# Fitting a nanobody to bacterial ribosomal protein uL23

This site on uL23, a protein of the bacterial large ribosomal subunit, poses a problem of mixed chemistry. Nonpolar residues lie beside arginines and glutamates, so a binder has to cover greasy surface without leaving nearby charges stranded. Every structure and binding verdict here is a prediction from a modelled interface, with nothing measured.

Target sequence: MHPLEVLRRPVVTEKSVLMAEEGKYVFQTHPNANKMQIKEAVTQAFEVTVLKVNTLTMPGKRRRSRQRGGWESRSKAWKKAIVTLAPGERIELFESP

Starting nanobody: QVQLAESGGGLVQPGGSLRLSCSASGGTSGILVLGWYRQAPGKQRELVASIWTSPASITNYADSVKGRFTISRDNVEKRVYLEMNNLKPEDTAVYYCNAETQRAQYWGQGTQVTVSS

Here is the predicted structure of the unmutated complex.
């Protein structure tokens, strides 16, 4: 698995923005990625030092009924990674003007 | 509020190529990820390709399109592209441009791609 294919999307919420003040960043990753692959991917993509990676499997979101009642489906489960950077290092996820 | 407009769909023979374009306007500075999804009749909408705003080197592809499709973006013109090569009948679908911000996802109206002899 190519390192740049490990990271699927950034998880940016009010909570995760606050975690960034503590050097922690949240990503959705490839479900087959392990902690070492995630560490390497973040290191290569952002050129930062990663101290720690925590992972967990998140349940999928229930699909809301829109036009038809009765049938709900759950989106697939996904892997969440919380990456802790060395002090003073940051990841910028928004385009700079 | 982000507004997305797709173009470039059409009818093409198997093995052919198309290039989809999507322009983004409105409040675009908050976009985290741009991408393309597709929905074939009777199927759920699926991710085709995505590209991160920063860094743009992070791209993701569905397994079924790897090596055939390329996503790219032009930050100056606020456009995202999907170059589709070696098209197959199973690529037939409505393709949707997608922009993800911190608070919401935004979608274009879709463009039809039909791969048929």
């Amino acid at each position: 698995m190519h390192p740049l294919e490990v990271l699927r999307r950034p998880v940016v919420t009010e909570k995760s923005v606050l975690m960034a003040e503590e050097g922690k960043y949240v990503f959705q990753t490839h479900p087959n990625a392990n902690k070492m692959q995630i560490k390497e991917a973040v290191t290569q993509a952002f050129e930062v030092t990663v101290l720690k990676v925590n992972t967990l499997t998140m349940p999928g979101k229930r699909r809301r009924s829109r036009q038809r009642g009765g049938w709900e489906s759950r989106s697939k489960a996904w892997k969440k990674a919380i990456v802790t950077l060395a002090p003073g290092e940051r990841i910028e996820l928004f385009e700079s003007p | 509020q982000v507004q997305l407009a797709e173009s470039g769909g059409g009818l093409v023979q198997p093995g052919g190529s198309l290039r989809l374009s999507c322009s983004a306007s409105g409040g675009t500075s908050g976009i985290l990820v741009l991408g393309w999804y597709r929905q074939a009749p009777g199927k759920q909408r699926e991710l085709v390709a995505s590209i991160w705003t920063s860094p743009a080197s992070i791209t993701n592809y569905a397994d079924s399109v790897k090596g055939r499709f390329t996503i790219s973006r032009d930050n100056v013109e606020k456009r995202v592209y999907l170059e589709m090569n070696n098209l197959k009948p199973e690529d037939t679908a409505v393709y949707y441009c997608n922009a993800e911000t911190q608070r919401a996802q935004y979608w274009g109206q879709g463009t039809q791609v039909t791969v048929s002899s």

Numbering runs sequentially along each chain, without an antibody scheme. Each round modified the best design so far, called the incumbent, and was compared against it. All changes were made in the binder.

## Round 1: Leu32→Ile

As far as predicted binding went, Leu32→Ile was neutral. In CDR1, leucine rested against the target's Val12, Leu93 and Phe94. Isoleucine kept Val12 and Phe94 but traded Leu93 for Pro10, apparently an even exchange of nonpolar surface. The starting design remained the incumbent.

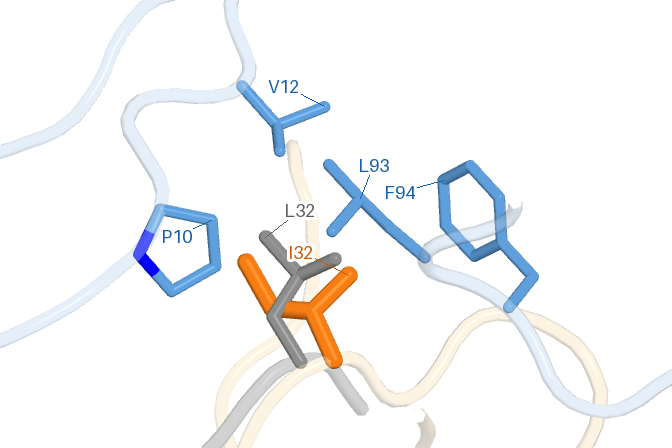
Leu32→Ile beside target Pro10, Val12, Leu93 and Phe94, with the old side chain gray, the new one orange and target residues blue. Dashes in these pictures mark polar contacts in a single prediction; some don't hold up in repeat predictions, and the text doesn't count them.

## Round 2: Trp52→Met

Our calculations indicated that Trp52→Met disfavored complex formation. This CDR2 tryptophan lay against the target's Leu7 through Pro10, plus Phe27, Phe46 and Leu93, and hydrogen bonded to the Arg8 backbone. The variant could not be placed reliably, plausibly because methionine lacks both the broad ring and its NH donor. Trp52 stayed.

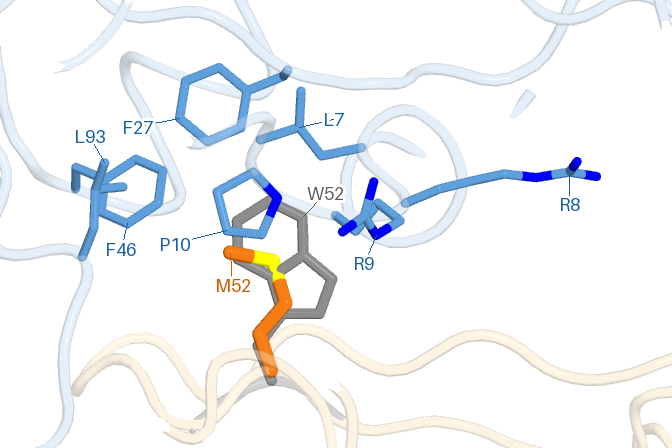
Trp52→Met among target Leu7, Arg8, Arg9, Pro10, Phe27, Phe46 and Leu93.

## Round 3: Ser54→Asp + Pro55→Phe + Arg103→Tyr

What Ser54→Asp + Pro55→Phe + Arg103→Tyr did to predicted binding was weaken it greatly. In CDR2, Ser54 had hydrogen bonded to the target's Glu92 backbone and touched Leu93, while Pro55 met Phe46. CDR3's Arg103 had paired with target Glu14. No dependable pose emerged and the set was dropped. Aspartate near Glu92 or a loop loosened by losing proline could be responsible, but neither was tested alone.

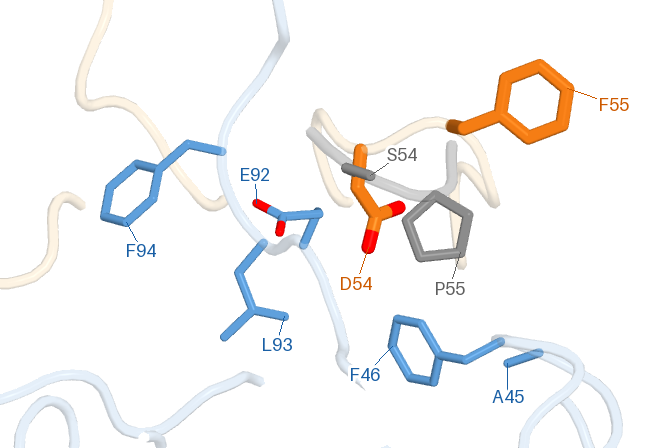
Ser54→Asp and Pro55→Phe, overlaid on the earlier pose near target Phe46, Glu92 and Leu93.

## Round 4: Glu100→Tyr

Due to Glu100→Tyr, the modelled interaction was undermined. The CDR3 glutamate had formed a salt bridge with target Arg9, and the variant had no convincing binding position. An uncharged ring probably could not replace that charge pairing, so Glu100 was kept.

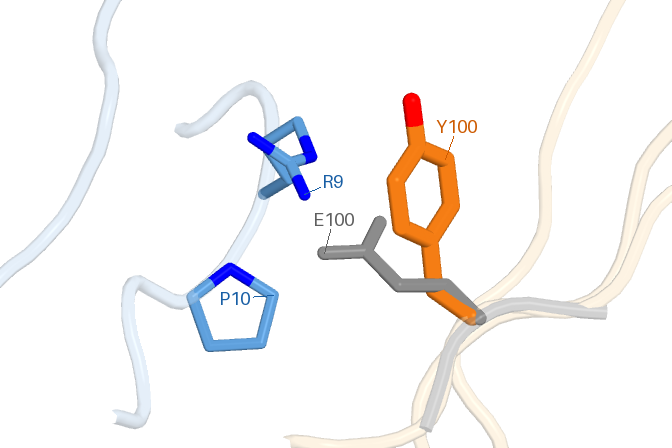
Glu100→Tyr, overlaid on the earlier pose beside target Arg9 and Pro10.

## Round 5: Gln105→Lys

The Gln105→Lys variant, modelled with the target, seemed no different as a binder. Neither side chain held a lasting contact from this CDR3 position. Elsewhere, binder Leu32 lost target Leu93 and framework Asn75 let go of target Glu95, at no evident cost. The incumbent stood.

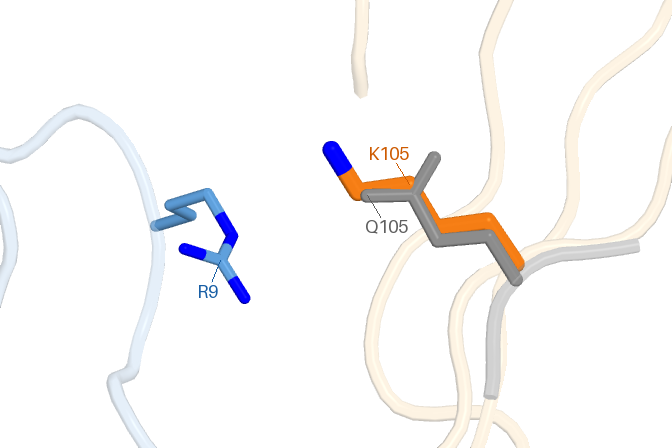
Gln105→Lys, shown with target Arg9.

## Round 6: Thr53→Met

For predicted binding, Thr53→Met was beneficial. Both residues leaned on target Glu95 from CDR2, and binder Asn75 actually lost its hydrogen bond to that glutamate. The contacts did not explain the gain, though a long, flexible methionine may fit better along the glutamate's carbon chain. This became the incumbent.

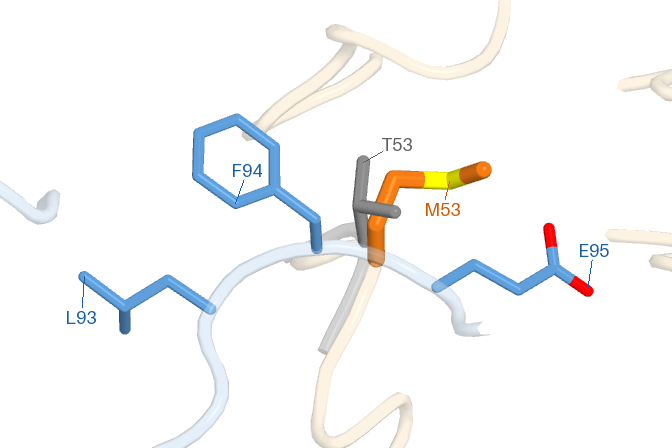
Thr53→Met beside target Leu93, Phe94 and Glu95.

## Round 7: Val33→Tyr

The calculations indicated that Val33→Tyr strongly disfavored complex formation. The small CDR1 valine had sat against target Pro10, whereas the tyrosine variant found no reliable pose. The ring was probably too large for that space, and valine stayed.

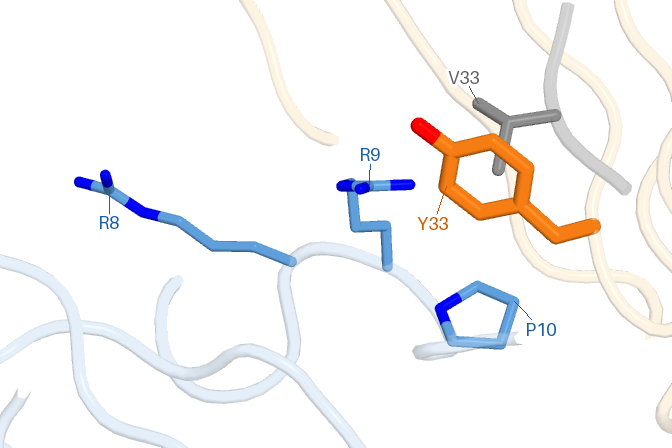
Val33→Tyr facing target Arg8, Arg9 and Pro10.

## Round 8: Ser29→Ile + Gln102→Met + Arg103→Tyr

Together, Ser29→Ile + Gln102→Met + Arg103→Tyr were predicted to strengthen binding. In CDR3, Gln102 had reached only target Val12, while methionine extended across Val12, Thr13, Glu14 and Val17. CDR1's Ser29 had grazed target Phe94, and isoleucine also brushed Glu95 and Pro97. Arg103 had already lost its steady salt bridge, and tyrosine made no lasting contact either.

Methionine's wider coverage was a plausible explanation, but no variant isolated it. All three changes entered the incumbent.

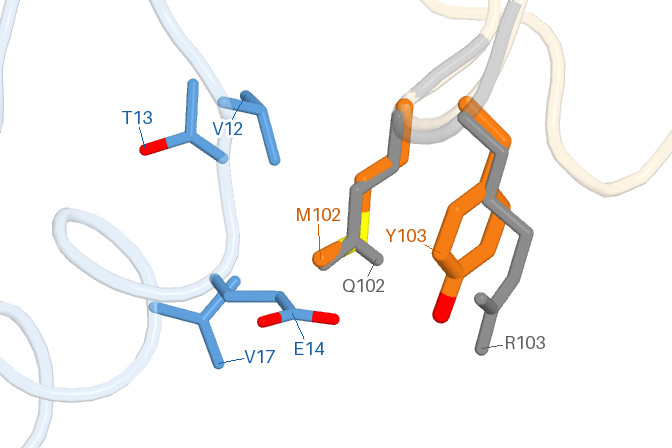
Gln102→Met and Arg103→Tyr near target Val12, Thr13, Glu14 and Val17.

## Round 9: Met53→Tyr

With Met53→Tyr, the computed interaction was undermined. Tyrosine still lay against target Glu95, so the contacts offered no clear reason. Since methionine outperformed both threonine and tyrosine, reach combined with flexibility may matter more than bulk here. Met53 was retained.

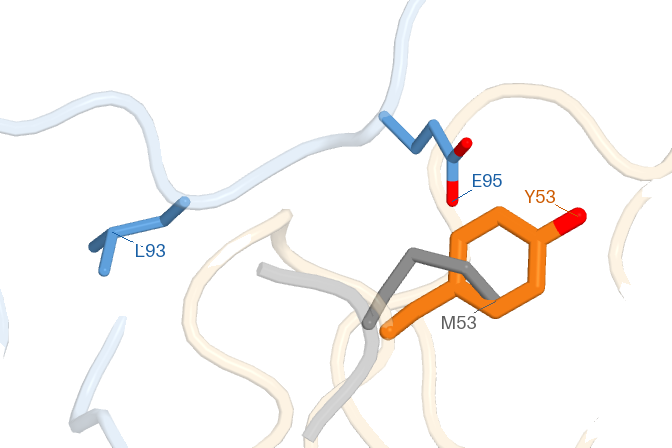
Met53→Tyr beside target Leu93 and Glu95.

## Round 10: Ala56→Pro

Modelled in the complex, the Ala56→Pro variant seemed a weaker binder. Alanine had no persistent contact from CDR2, and proline gained target Ala45 and Phe46. However, the binder's Leu32, Ile58 and Met102 lost the target's Leu93, Ala45 and Val17, respectively. The rigid ring may have shifted the whole fit, costing more than it added. Alanine stayed.

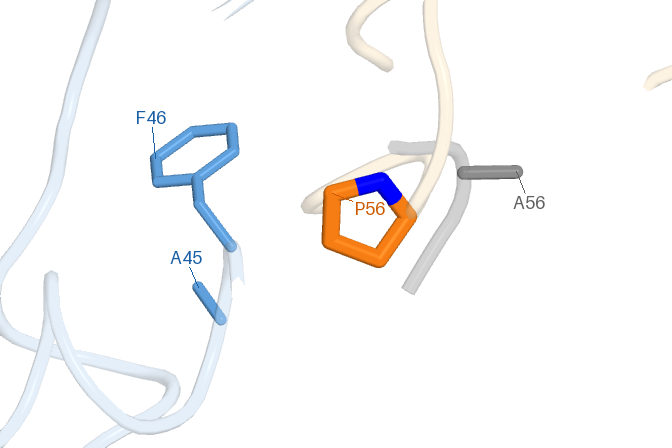
Ala56→Pro next to target Ala45 and Phe46.

## Round 11: Leu32→Glu

As far as predicted binding went, Leu32→Glu was highly detrimental. Leucine had covered target Val12, Leu93 and Phe94, and with glutamate no credible pose remained. Burying a carboxylate there would likely strip away its water without supplying a partner charge. The change was discarded.

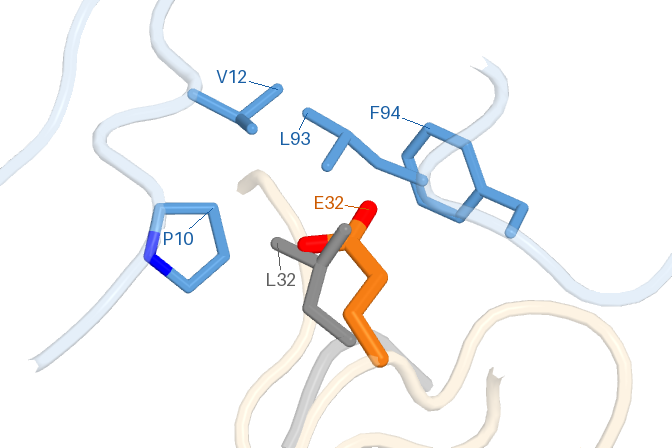
Leu32→Glu, overlaid on the earlier pose among target Pro10, Val12, Leu93 and Phe94.

## Round 12: Ile31→Val

Our calculations indicated that Ile31→Val favored complex formation. Isoleucine had only skimmed target Leu93 and Phe94, and valine skimmed just Phe94. Nearby in CDR1, Thr28 gained a hydrogen bond to target Glu95, suggesting that the smaller residue helped indirectly by letting the loop settle. This became the incumbent.

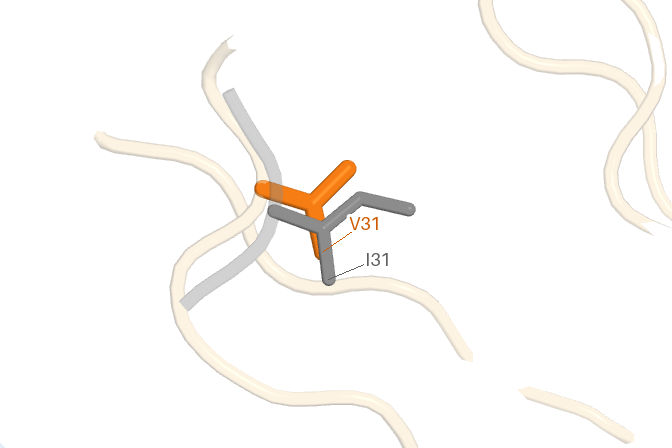
Ile31→Val, with no target residue close enough to be drawn.

## Round 13: Leu32→Asp

What Leu32→Asp did to modelled binding was weaken it sharply. Leucine by then rested on target Val12 and Phe94, and the aspartate variant could not be positioned with confidence. With both acids failing and isoleucine tolerated, the position appeared to need a nonpolar side chain. Leucine remained.

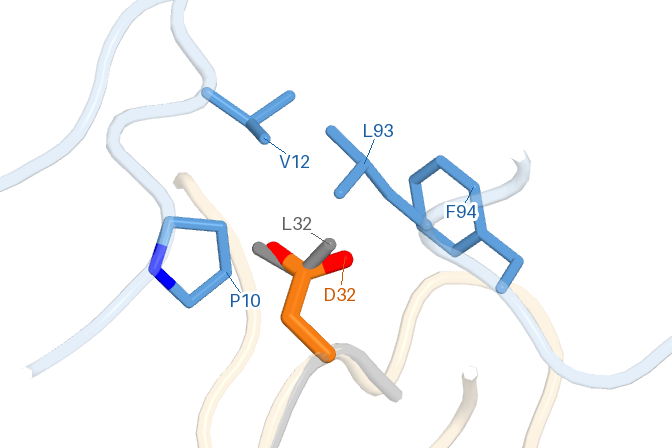
Leu32→Asp, overlaid on the earlier pose among target Pro10, Val12, Leu93 and Phe94.

## Round 14: Thr28→Val

Due to Thr28→Val, the predicted interaction was severely undermined. Threonine had hydrogen bonded to target Glu95, while valine made no stable contact. The two are nearly the same shape, with a methyl replacing the hydroxyl, which pointed to that hydrogen bond as the important loss. Thr28 was kept.

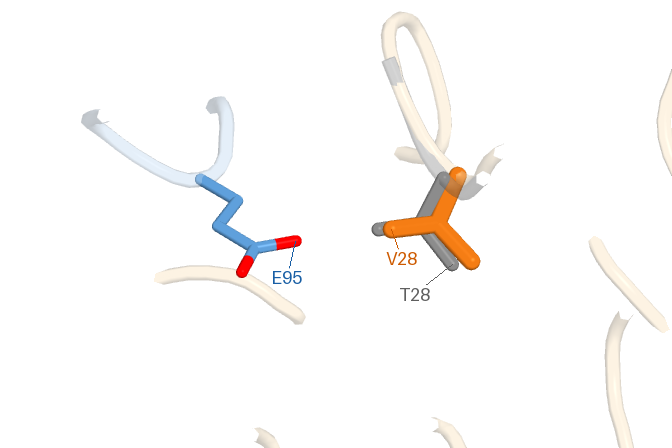
Thr28→Val near target Glu95.

## Round 15: Leu32→Val + Val33→Ile + Glu100→Asp

The Leu32→Val + Val33→Ile + Glu100→Asp variant, modelled with the target, seemed a much weaker binder. Position 32 kept target Val12 and Phe94 and added Pro10, position 33 kept Pro10 and added Arg9, and aspartate preserved the salt bridge to Arg9. In CDR2, Pro55 moved from target Glu92 to Phe46, which Ala56 lost.

Those contacts did not account for so large a drop. Small shifts in side-chain length may have strained the fit, but no single change could be blamed. None was carried forward.

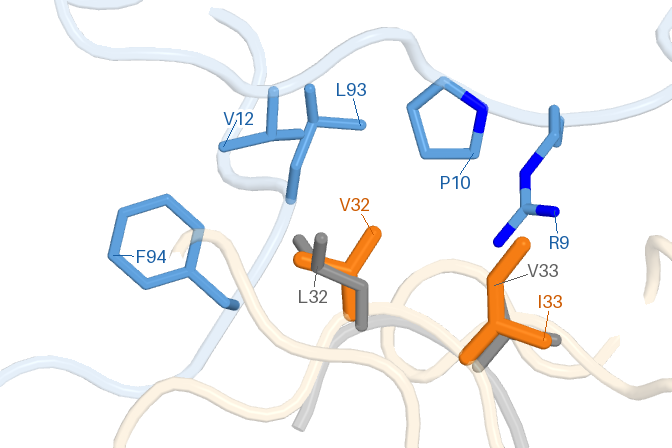
Leu32→Val and Val33→Ile beside target Arg9, Pro10, Val12, Leu93 and Phe94.

## Round 16: Gly30→Ile + Val31→Asp + Met102→Val

For predicted binding, Gly30→Ile + Val31→Asp + Met102→Val was very detrimental. Gly30 and Val31 had lightly touched target Phe94, and Met102 had spanned target Val12, Thr13, Glu14 and Val17. No trustworthy pose was found. A stiffer CDR1, a charge near Phe94 or shorter reach from CDR3 could each have contributed. The incumbent stood.

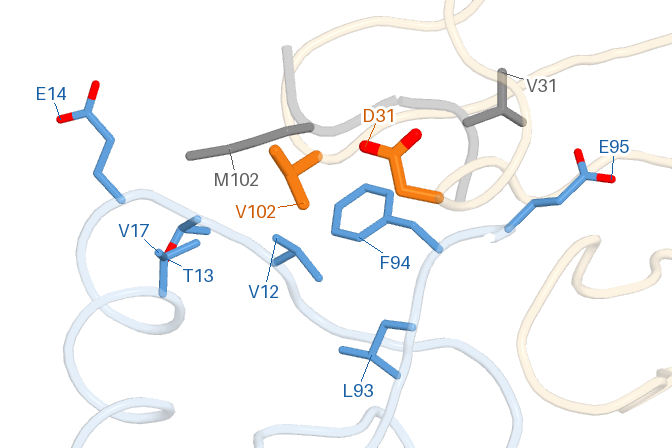
Met102→Val and Val31→Asp, overlaid on the earlier pose with target Val12, Glu14, Val17 and Phe94.

## Round 17: Thr28→Val + Gly30→His + Ile58→Pro

The calculations indicated that Thr28→Val + Gly30→His + Ile58→Pro heavily disfavored complex formation. Thr28 had bonded to target Glu95, Gly30 had brushed Phe94, and CDR2's Ile58 had covered Leu7, Ala45 and Phe46. The variant lacked a well-defined pose and was dropped. Thr28→Val had been very costly alone, so the effects of the other two remained unknown.

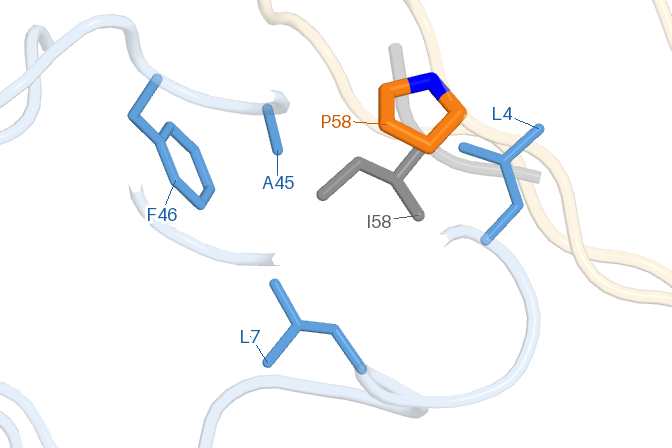
Ile58→Pro near target Leu4, Leu7, Ala45 and Phe46.

## The resulting design

The best design came from round 12 and carried Ser29→Ile + Ile31→Val + Thr53→Met + Gln102→Met + Arg103→Tyr. It was predicted to bind far better than the starting nanobody, with a confidently modelled interface.

Final nanobody: QVQLAESGGGLVQPGGSLRLSCSASGGTIGVLVLGWYRQAPGKQRELVASIWMSPASITNYADSVKGRFTISRDNVEKRVYLEMNNLKPEDTAVYYCNAETMYAQYWGQGTQVTVSS

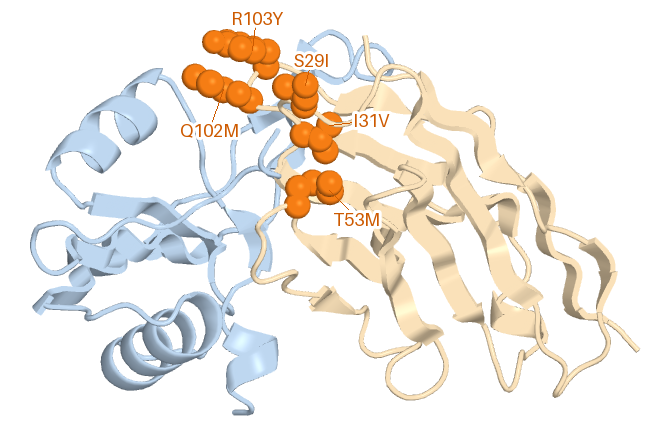
The whole final complex, with the target pale blue, the binder pale orange and side chains that differ from the start as orange spheres.

## What this target wants from a binder

The predictions favored a nonpolar center: the binder's Trp52 over the target's Leu7 to Pro10 stretch, leucine or isoleucine at 32 against Val12 and Phe94, and a compact valine at 33 against Pro10. Methionine suited position 53 beside target Glu95. The binder's Met102 near target Val17 and Ile58 near target Phe46 extended the covered surface, though neither was tested alone.

Around that center, they favored matched polar partners, notably the binder's Thr28 hydroxyl for target Glu95 and its Glu100 for target Arg9. The final model also paired framework Lys66 and Lys78 with target Glu5 and Glu95, and bonded binder Ser54 and Asn60 to the target backbone.

The predictions argued against acids at binder position 32, tyrosine at 33, 53 or 100, proline at 56, and giving up the Trp52 ring or Thr28 hydroxyl. Added contacts or conservative swaps were no guarantee of a better modelled fit.